The target is ATZ99_01970, a protein of the UPF0237 family from Bacillota, and the sequence used here may be just one domain of it.

Target sequence: MEILVTLDTVKNYGENKIIKLPPGTLVTKEASIYAAAHGLKIYIGDEPLEAPTPFNGTLAQKAVISVIGEDRIGIIAGISEVLASNNINILDITQTSIEGLFTMIMVVDISKSVVSFEELKKLLAERGNFLSVRVDAQREEVFRYMHRI

The site is a face built mostly of beta strands, with loops at its edges. The binder is a 63-residue minibinder that lays two helices across it.

Starting binder: QSRREKILLLIRVLITKAYRILKRIFFEDDDLSEEEEEYYLAFIISFLIRFAENVLDYAEENQ

Computed backbone of the complex, before any changes:
């Protein structure tokens, strides 16, 4: 028995919940976007909805890093060192310093990271503490699931 | 103008700048499907909300 989860279907699941669905369930892209935005964790059978398998030559998995704190020397270098040490390319940086407030946003390619995203967040937070800045990171959610159509 | 009002105006500026950069980067691929565009928009909005909250929290904690 195959089940199709559409945007209309997933809206009825609520927010911040674990949703277990039968093996062979198909999830539309629209539904997966909604689920990611609303904290729904979806399982197909006993398997969690998987992160995408990297595809050669076209798509890197990206993450966005924010840095907030008092403007001081060495913030960019200190954060960049964590990234470089873990095989993470920086795709773009923008920074703003207004009235003593420093903010920076980095978009990075984590597809070849030598650490998990959870470990990366921990390493960045630790470096942020050393630099007296708040560091946060959010990765794009990409999924693949096993199904029959 | 209260300090809170100044912080909120600053957050609006930072959010606008952040949105421009993130939209440019995540939408630079002109092969995106409508569903992929919807996903990246939702991702960007989620990030901007969190970023704004972090800026507000930082500014209030460092009064």
């Amino acid at each position: 028995m195959e089940i199709l989860v559409t945007l209309d279907t997933v809206k009825n699941y609520g927010e911040n919940k674990i949703i277990k669905l039968p093996p062979g369930t198909l999830v539309t892209k629209e539904a997966s976007i909604y689920a990611a935005a609303h904290g729904l964790k979806i399982y197909i059978g006993d398997e969690p909805l998987e992160a995408p398998t990297p595809f050669n030559g076209t798509l890197a998995q990206k993450a966005v890093i924010s840095v907030i704190g008092e403007d001081r020397i060495g913030i960019i270098a200190g954060i960049s060192e964590v990234l470089a040490s873990n095989n993470i390319n920086i795709l773009d940086i923008t920074q703003t310093s207004i009235e003593g407030l420093f903010t920076m946003i980095m978009v990075v390619d984590i597809s070849k990271s030598v650490v998990s995203f959870e470990e990366l967040k921990k390493l960045l937070a630790e470096r942020g503490n050393f630099l007296s800045v708040r560091v946060d990171a959010q990765r794009e959610e990409v999924f693949r699931y096993m199904h029959r159509i | 103008q209260s300090r809170r009002e100044k912080i909120l105006l600053l957050i609006r500026v930072l959010i606008t700048k952040a949105y421009r950069i993130l939209k440019r980067i995540f939408f630079e691929d002109d092969d995106l499907s409508e569903e992929e565009e919807e996903y990246y928009l939702a991702f960007i909005i989620s990030f901007l909300i969190r970023f704004a909250e972090n800026v507000l929290d930082y500014a209030e904690e460092n009064q």

On the target, hydrophobic residues such as V64, I68, I105 and V107 sit among small polar ones such as S66 and T96, bordered by charges including D92, R134, D136 and E140. All the structures and binding changes here are computer predictions, not experimental observations. Each mutant is built on the current lead and compared with it, beginning with the starting binder.

The first mutant is K17E/F47G. On the binder's first helix, K17 hydrogen-bonds to the target's T96, while F47 on the second rests against the target's V64, S66, I105 and Q138. I'd call this pair a heavy loser for predicted binding. The model cannot place the mutant with confidence, so there are no new contacts to read. Glycine removes a central ring and tends to destabilize helices, making it a natural suspect, but the charge reversal at 17 could also contribute.

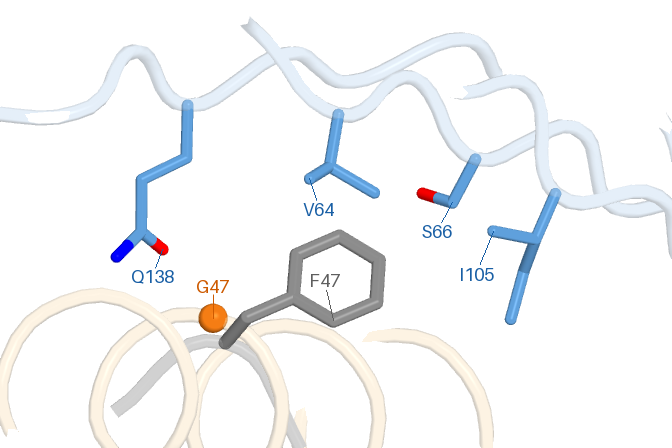
F47G, with the mutant laid onto the earlier pose, showing the old side chain in gray, the new residue in orange and the target's V64, S66, I105 and Q138 in blue. Only one of the repeated predictions is pictured each time, with dashes for its possible hydrogen bonds; a bond that most other predictions lack is treated as absent in the text.

D31N removes a charge from the binder's connecting loop, where D31 has no lasting contact with the target. The predicted verdict for binding is no real change. Asparagine finds no partner either, which probably explains why the charge matters so little.

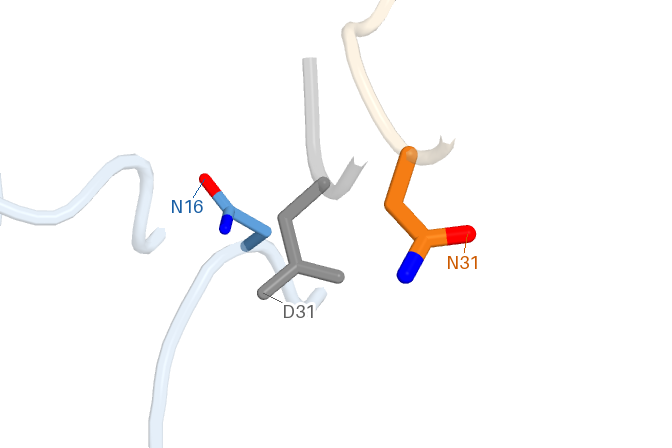
D31N and the target's N16, with the old binder laid onto the new pose.

Near the end of the second helix, E61Y replaces a glutamate that forms a salt bridge with the target's R134. With this swap, the modelled interaction is essentially undisturbed. Tyrosine makes no regular contact, but the binder's N54 picks up a hydrogen bond to R134 and its D57 a salt bridge. Those neighbors may be covering for the glutamate.

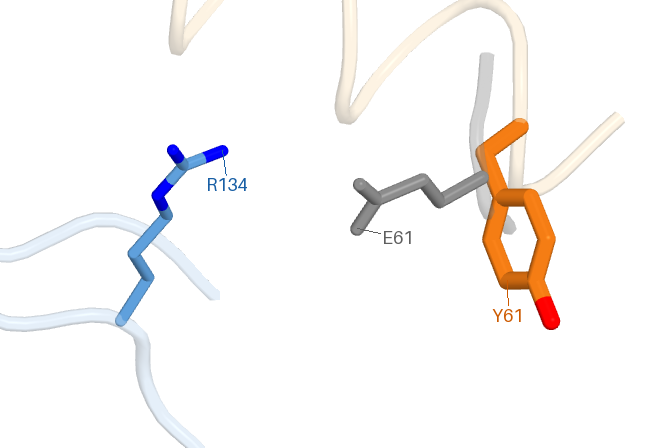
E61Y with the target's R134.

K17R/E35L changes the lysine bonded to the target's T96 and a second-helix glutamate that leans on the target's K29. If both are applied, binding is expected to stay flat. Arginine, another long, positive hydrogen-bond donor, keeps the link to T96, and L35 settles against the target's E30. The interface seems to end up with much what it had, and the starting binder remains the lead.

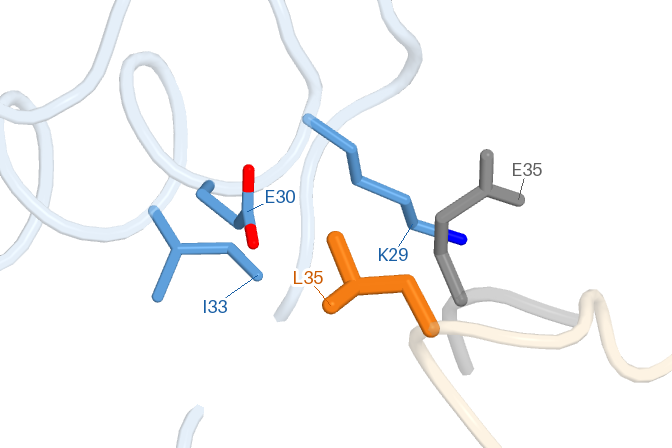
E35L with the target's K29, E30 and I33.

I21L rearranges a first-helix side chain that touches the target's T94. The model says it strengthens the interface. Leucine still meets T94 and also reaches the target's D92, I93 and V107. The two residues are isomers, but leucine branches one carbon farther from the backbone, which likely lets it spread across these strands better. It is also more comfortable in a helix. I21L becomes the current lead.

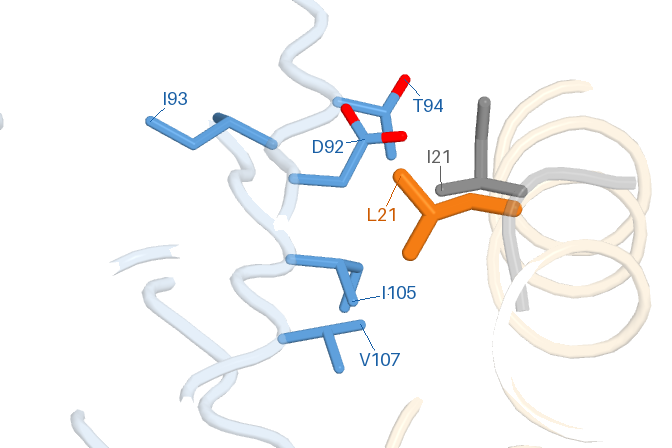
I21L with the target's D92, I93, T94, I105 and V107.

F51H changes a second-helix ring lying over the target's S66, I68, T103 and I105. Carrying it, the modelled complex appears far less stable than the current lead. Histidine hydrogen-bonds to S66 and stays against I105, but loses I68 and T103. Contacts also change along the first helix, and the binder's Y40 lets go of the target's E140. One hydrogen bond is probably poor payment for putting a smaller, polar ring on a largely greasy patch.

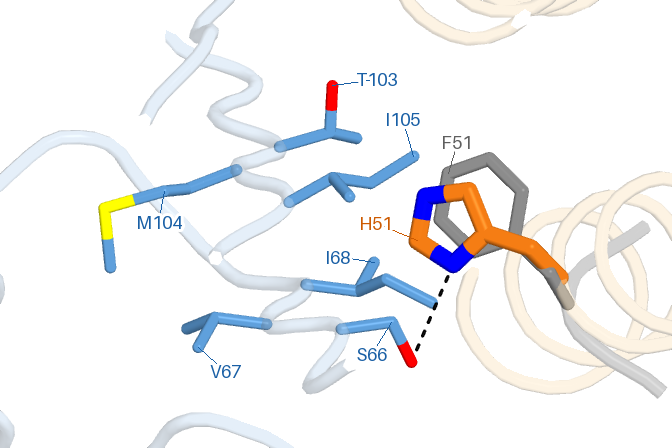
F51H with the target's S66, I68, T103 and I105.

K6R/Y39S edits both helices. K6 has a salt bridge to the target's E99, and Y39 lies against the target's E141 and F143, hydrogen-bonding to the E141 backbone. I'd call the pair neutral for predicted binding. Arginine only grazes E99, serine holds on to nothing, and the binder's Y40 loses its hydrogen bond to the target's E140. These links to the target's loops may be worth little, perhaps because water competes well for polar groups at an edge.

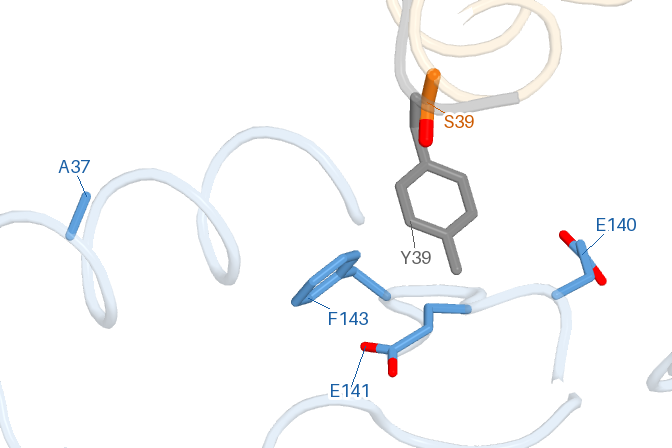
Y39S with the target's A37, E140, E141 and F143.

N54Y puts a large ring on the second helix, where asparagine rests against the target's R134. If it is introduced, the predicted verdict is severe impairment. Tyrosine keeps R134 and adds packing and a hydrogen bond with the target's D136, while the binder's Y40 loses its packing against the target's E140. These contacts don't explain such a large drop. Crowding is one possibility, but only a guess.

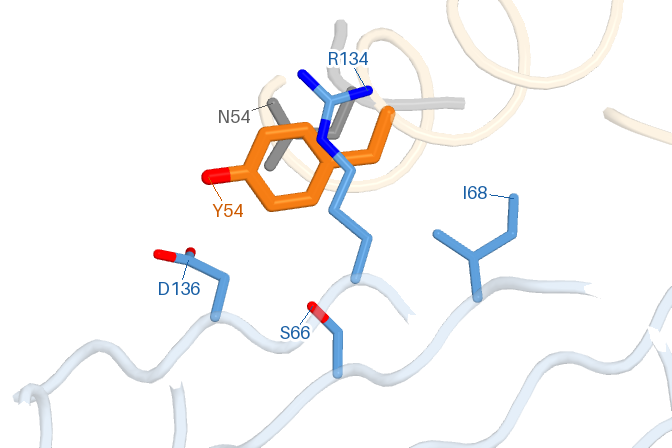
N54Y with the target's S66, I68, R134 and D136.

F26L changes a ring near the end of the first helix that reaches the target's K62, V64, V107 and E140. Due to this swap, the modelled interaction is badly undermined. Leucine merely brushes the target's L59 and K62, the binder shifts position, and its K17 loses a hydrogen bond to the backbone of the target's Q95. Being hydrophobic is apparently not enough here. The site likely needs the ring's length and breadth to reach the valines.

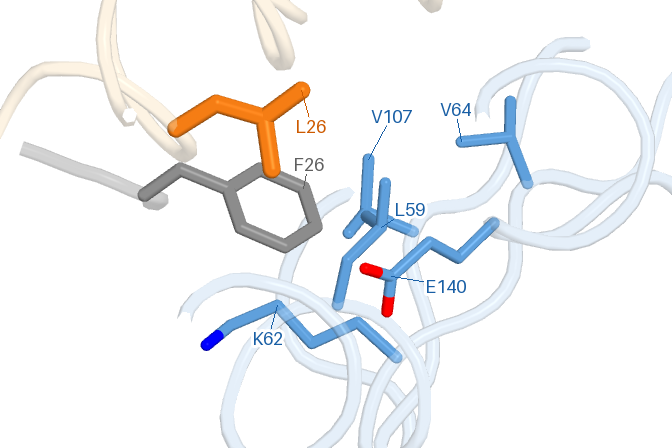
F26L with the target's L59, K62, V64, V107 and E140.

E35R reverses the charge of a second-helix residue that, in the current lead, only skims the target's L7 and E30. If it is applied, predicted binding stays about level. Arginine finds no stable partner, and the binder's K6 loses its salt bridge to the target's E99. With glutamate, leucine and arginine all tolerated so far, position 35 looks peripheral.

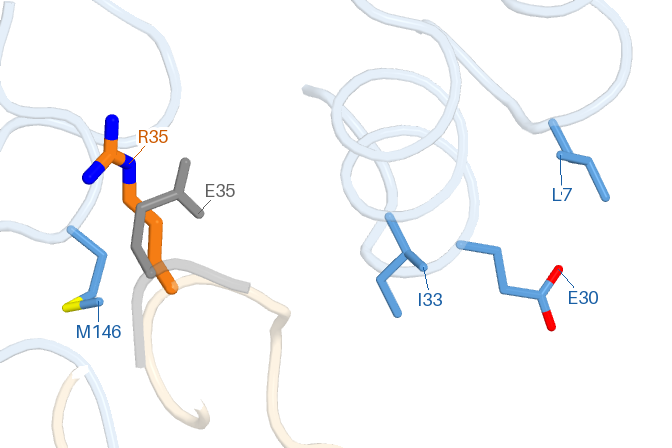
E35R with the target's L7, E30, I33 and M146.

E36Y/Y39H sits early in the second helix. E36 has no regular partner, while Y39 has its contacts with the target's E141 and F143. The model says the pair weakens the interface. Y36 now leans on the target's R144, and H39 keeps the packing but not the hydrogen bond to the E141 backbone. That bond also vanished in K6R/Y39S with no net cost, so the contacts offer no clear explanation, and neither swap can be singled out.

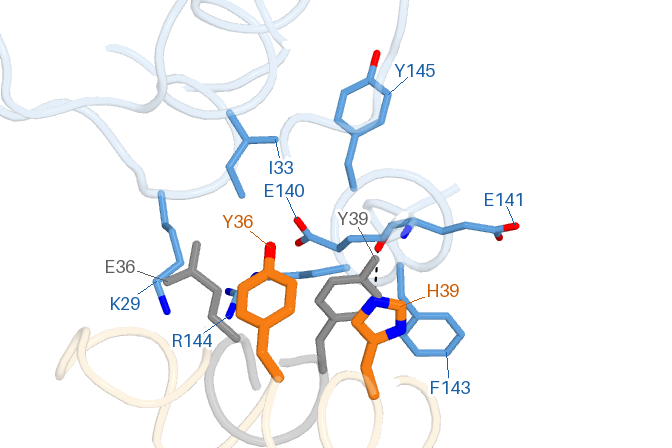
E36Y and Y39H with the target's E140, E141, F143 and R144.

Y39F/F51V takes the hydroxyl off that same tyrosine and shrinks the ring covering the target's S66, I68, T103 and I105. Carrying both, the complex is predicted to be less stable than the current lead. F39 only just reaches the target's F55, and V51 retains only I105. On the first helix, L14 and K17 lose the target's T96 as other residues move onto it. Given F51H, I suspect the reduced coverage at 51, though this mutant doesn't isolate it.

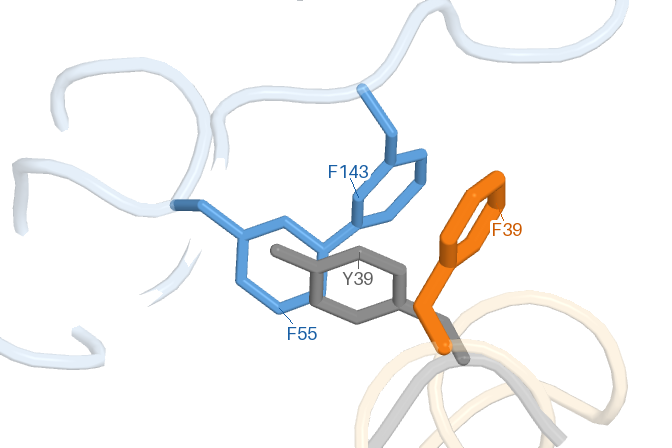
Y39F with the target's F55 and F143, the old binder laid onto the new pose.

S33Q/E38H alters a loop residue and one early in the second helix, neither in regular touch with the target. I'd call it a draw for predicted binding. The replacements make no lasting contacts either, so these positions probably have little say in the interface.

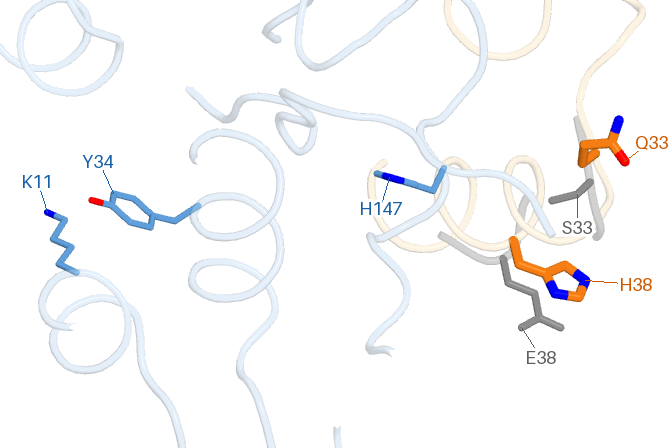
S33Q and E38H with the target's K11, Y34 and H147.

F26V/V55I shrinks the ring spanning the target's K62, V64, V107 and E140, and enlarges a second-helix valine that touches the target's I68. The model's verdict on the pair is major impairment. I55 keeps I68, but V26 meets only the target's L59, and the binder's L21 loses the target's V107. This echoes F26L, making the missing ring the likelier cause, although a cost from V55I can't be excluded.

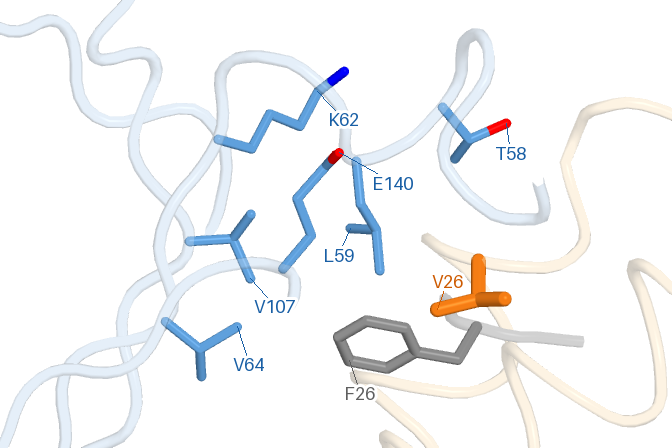
F26V with the target's L59, K62, V64, V107 and E140.

F43N changes a second-helix residue that lies against the target's V64, Q138, R139 and E140, with a backbone hydrogen bond to Q138. Due to the swap, the predicted interaction is undermined. Asparagine instead touches the target's F143 and hydrogen-bonds to its backbone. The binder moves, and its L14 and K17 lose the target's T96. A short polar side chain probably can't replace the broad surface that helps seat the helix here.

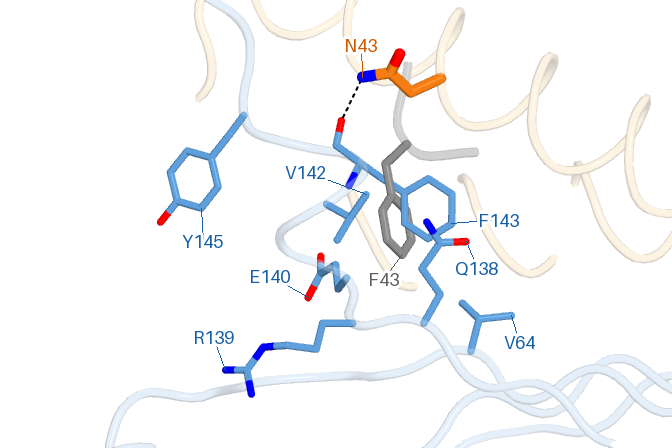
F43N with the target's V64, Q138, R139, E140 and F143.

Y39S now comes alone, removing the tyrosine that contacts the target's E141 and F143. If it is applied, binding is expected to hold steady. Serine just grazes the target's E140, and the binder also loses the salt bridge from its K6 and the hydrogen bond from its Y40. This is more direct evidence that Y39 is dispensable in the model. The current lead still carries only I21L.

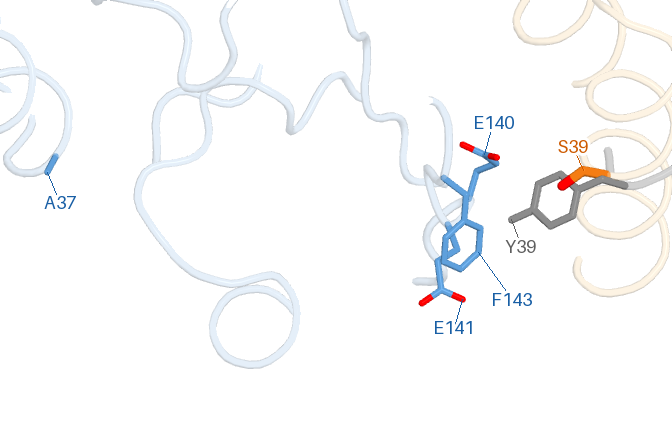
Y39S with the target's A37, E140, E141 and F143.

L10I/F27L edits opposite ends of the first helix. L10 touches the target's I98 and L101, while F27 has no consistent contact. The model says the pair strengthens the interface. I10 keeps only I98, which the binder's V13 now touches too, and L27 stays out of contact. The helix may sit better against I98, or the change at 27 may help the binder's own fold, but the two effects can't be separated. Both swaps join I21L in the current lead.

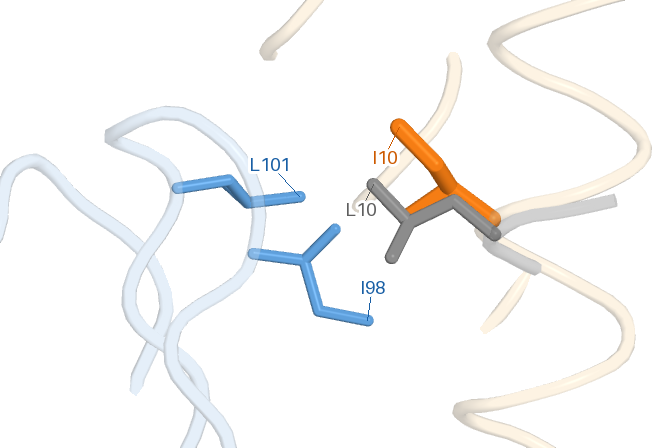
L10I with the target's I98 and L101.

Y39I/Y40K replaces neighboring tyrosines on the second helix. Y39 contacts the target's E141 and F143, and Y40 rests on and hydrogen-bonds to the target's E140. Carrying these swaps, the modelled complex appears about as stable as the current lead. I39 finds no partner, K40 forms a salt bridge with E140, and the binder's F43 loses its backbone bond to the target's Q138. Lysine is a sensible match for glutamate, but this edge again seems fairly indifferent.

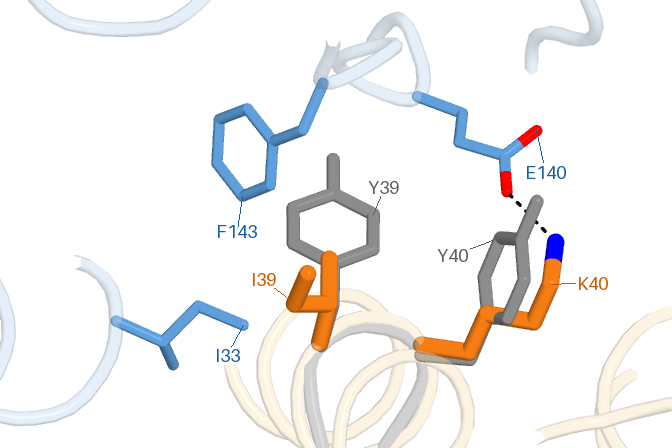
Y39I and Y40K with the target's I33, E140 and F143, the old binder laid onto the new pose.

L9R/I25M returns to the first helix, where L9 has no regular contact and I25 touches the target's K62, D92 and V107. I'd call the pair a winner for predicted binding. R9 remains unpartnered, while M25 keeps V107 and exchanges the charged neighbors for the target's L91. Flexible methionine may be reaching a better hydrophobic fit, and arginine may suit the binder's surface better than leucine did. Neither is tested alone, and both are carried forward.

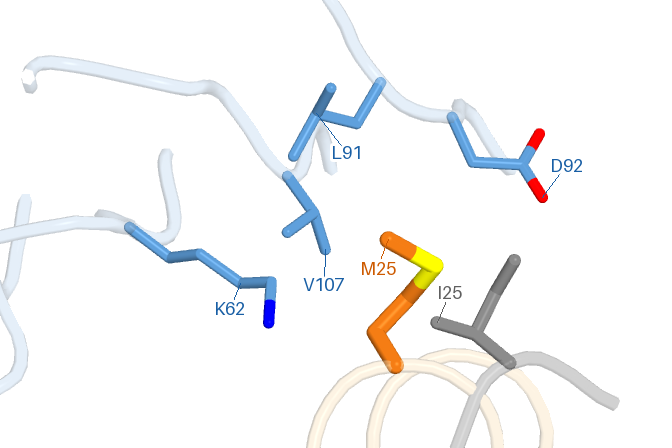
I25M with the target's K62, L91, D92 and V107.

That mutant is the best design overall. It carries L9R/L10I/I21L/I25M/F27L, has a confidently modelled interface, and is predicted to bind far better than the starting binder.

Final binder: QSRREKILRIIRVLITKAYRLLKRMFLEDDDLSEEEEEYYLAFIISFLIRFAENVLDYAEENQ

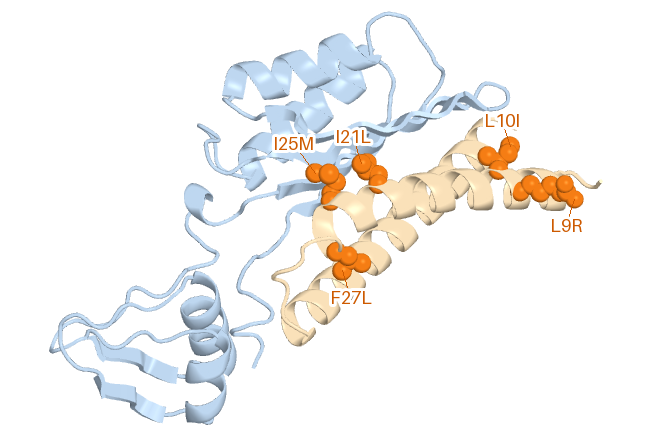
The final complex, with the target in pale blue, the binder in pale orange and the side chains that differ from the start as orange spheres.

For this target, the predictions favor broad hydrophobic coverage of the strands. Keep phenylalanine at binder positions 26 and 43, around the target's V64, and at 51, over the target's I68 and I105. F47 lies in the same patch and is worth keeping, though it is only ever changed alongside another residue. Near the target's V107, leucine is preferred to isoleucine at binder position 21. Methionine at 25, facing the target's L91, and isoleucine at 10, facing its I98, each have support only as part of a pair.

Around that core, the final binder pairs K6, R24 and R50 with the target's E99, D92 and D136, and D57 and E61 with its R134. Such edge contacts look negotiable where tested, and binder positions 31, 33, 35, 38, 39 and 40 each accept at least one swap with little predicted effect. What the predictions discourage is shrinking the central rings, trading them for polar side chains, or putting tyrosine at binder position 54, even when a new hydrogen bond comes with the change.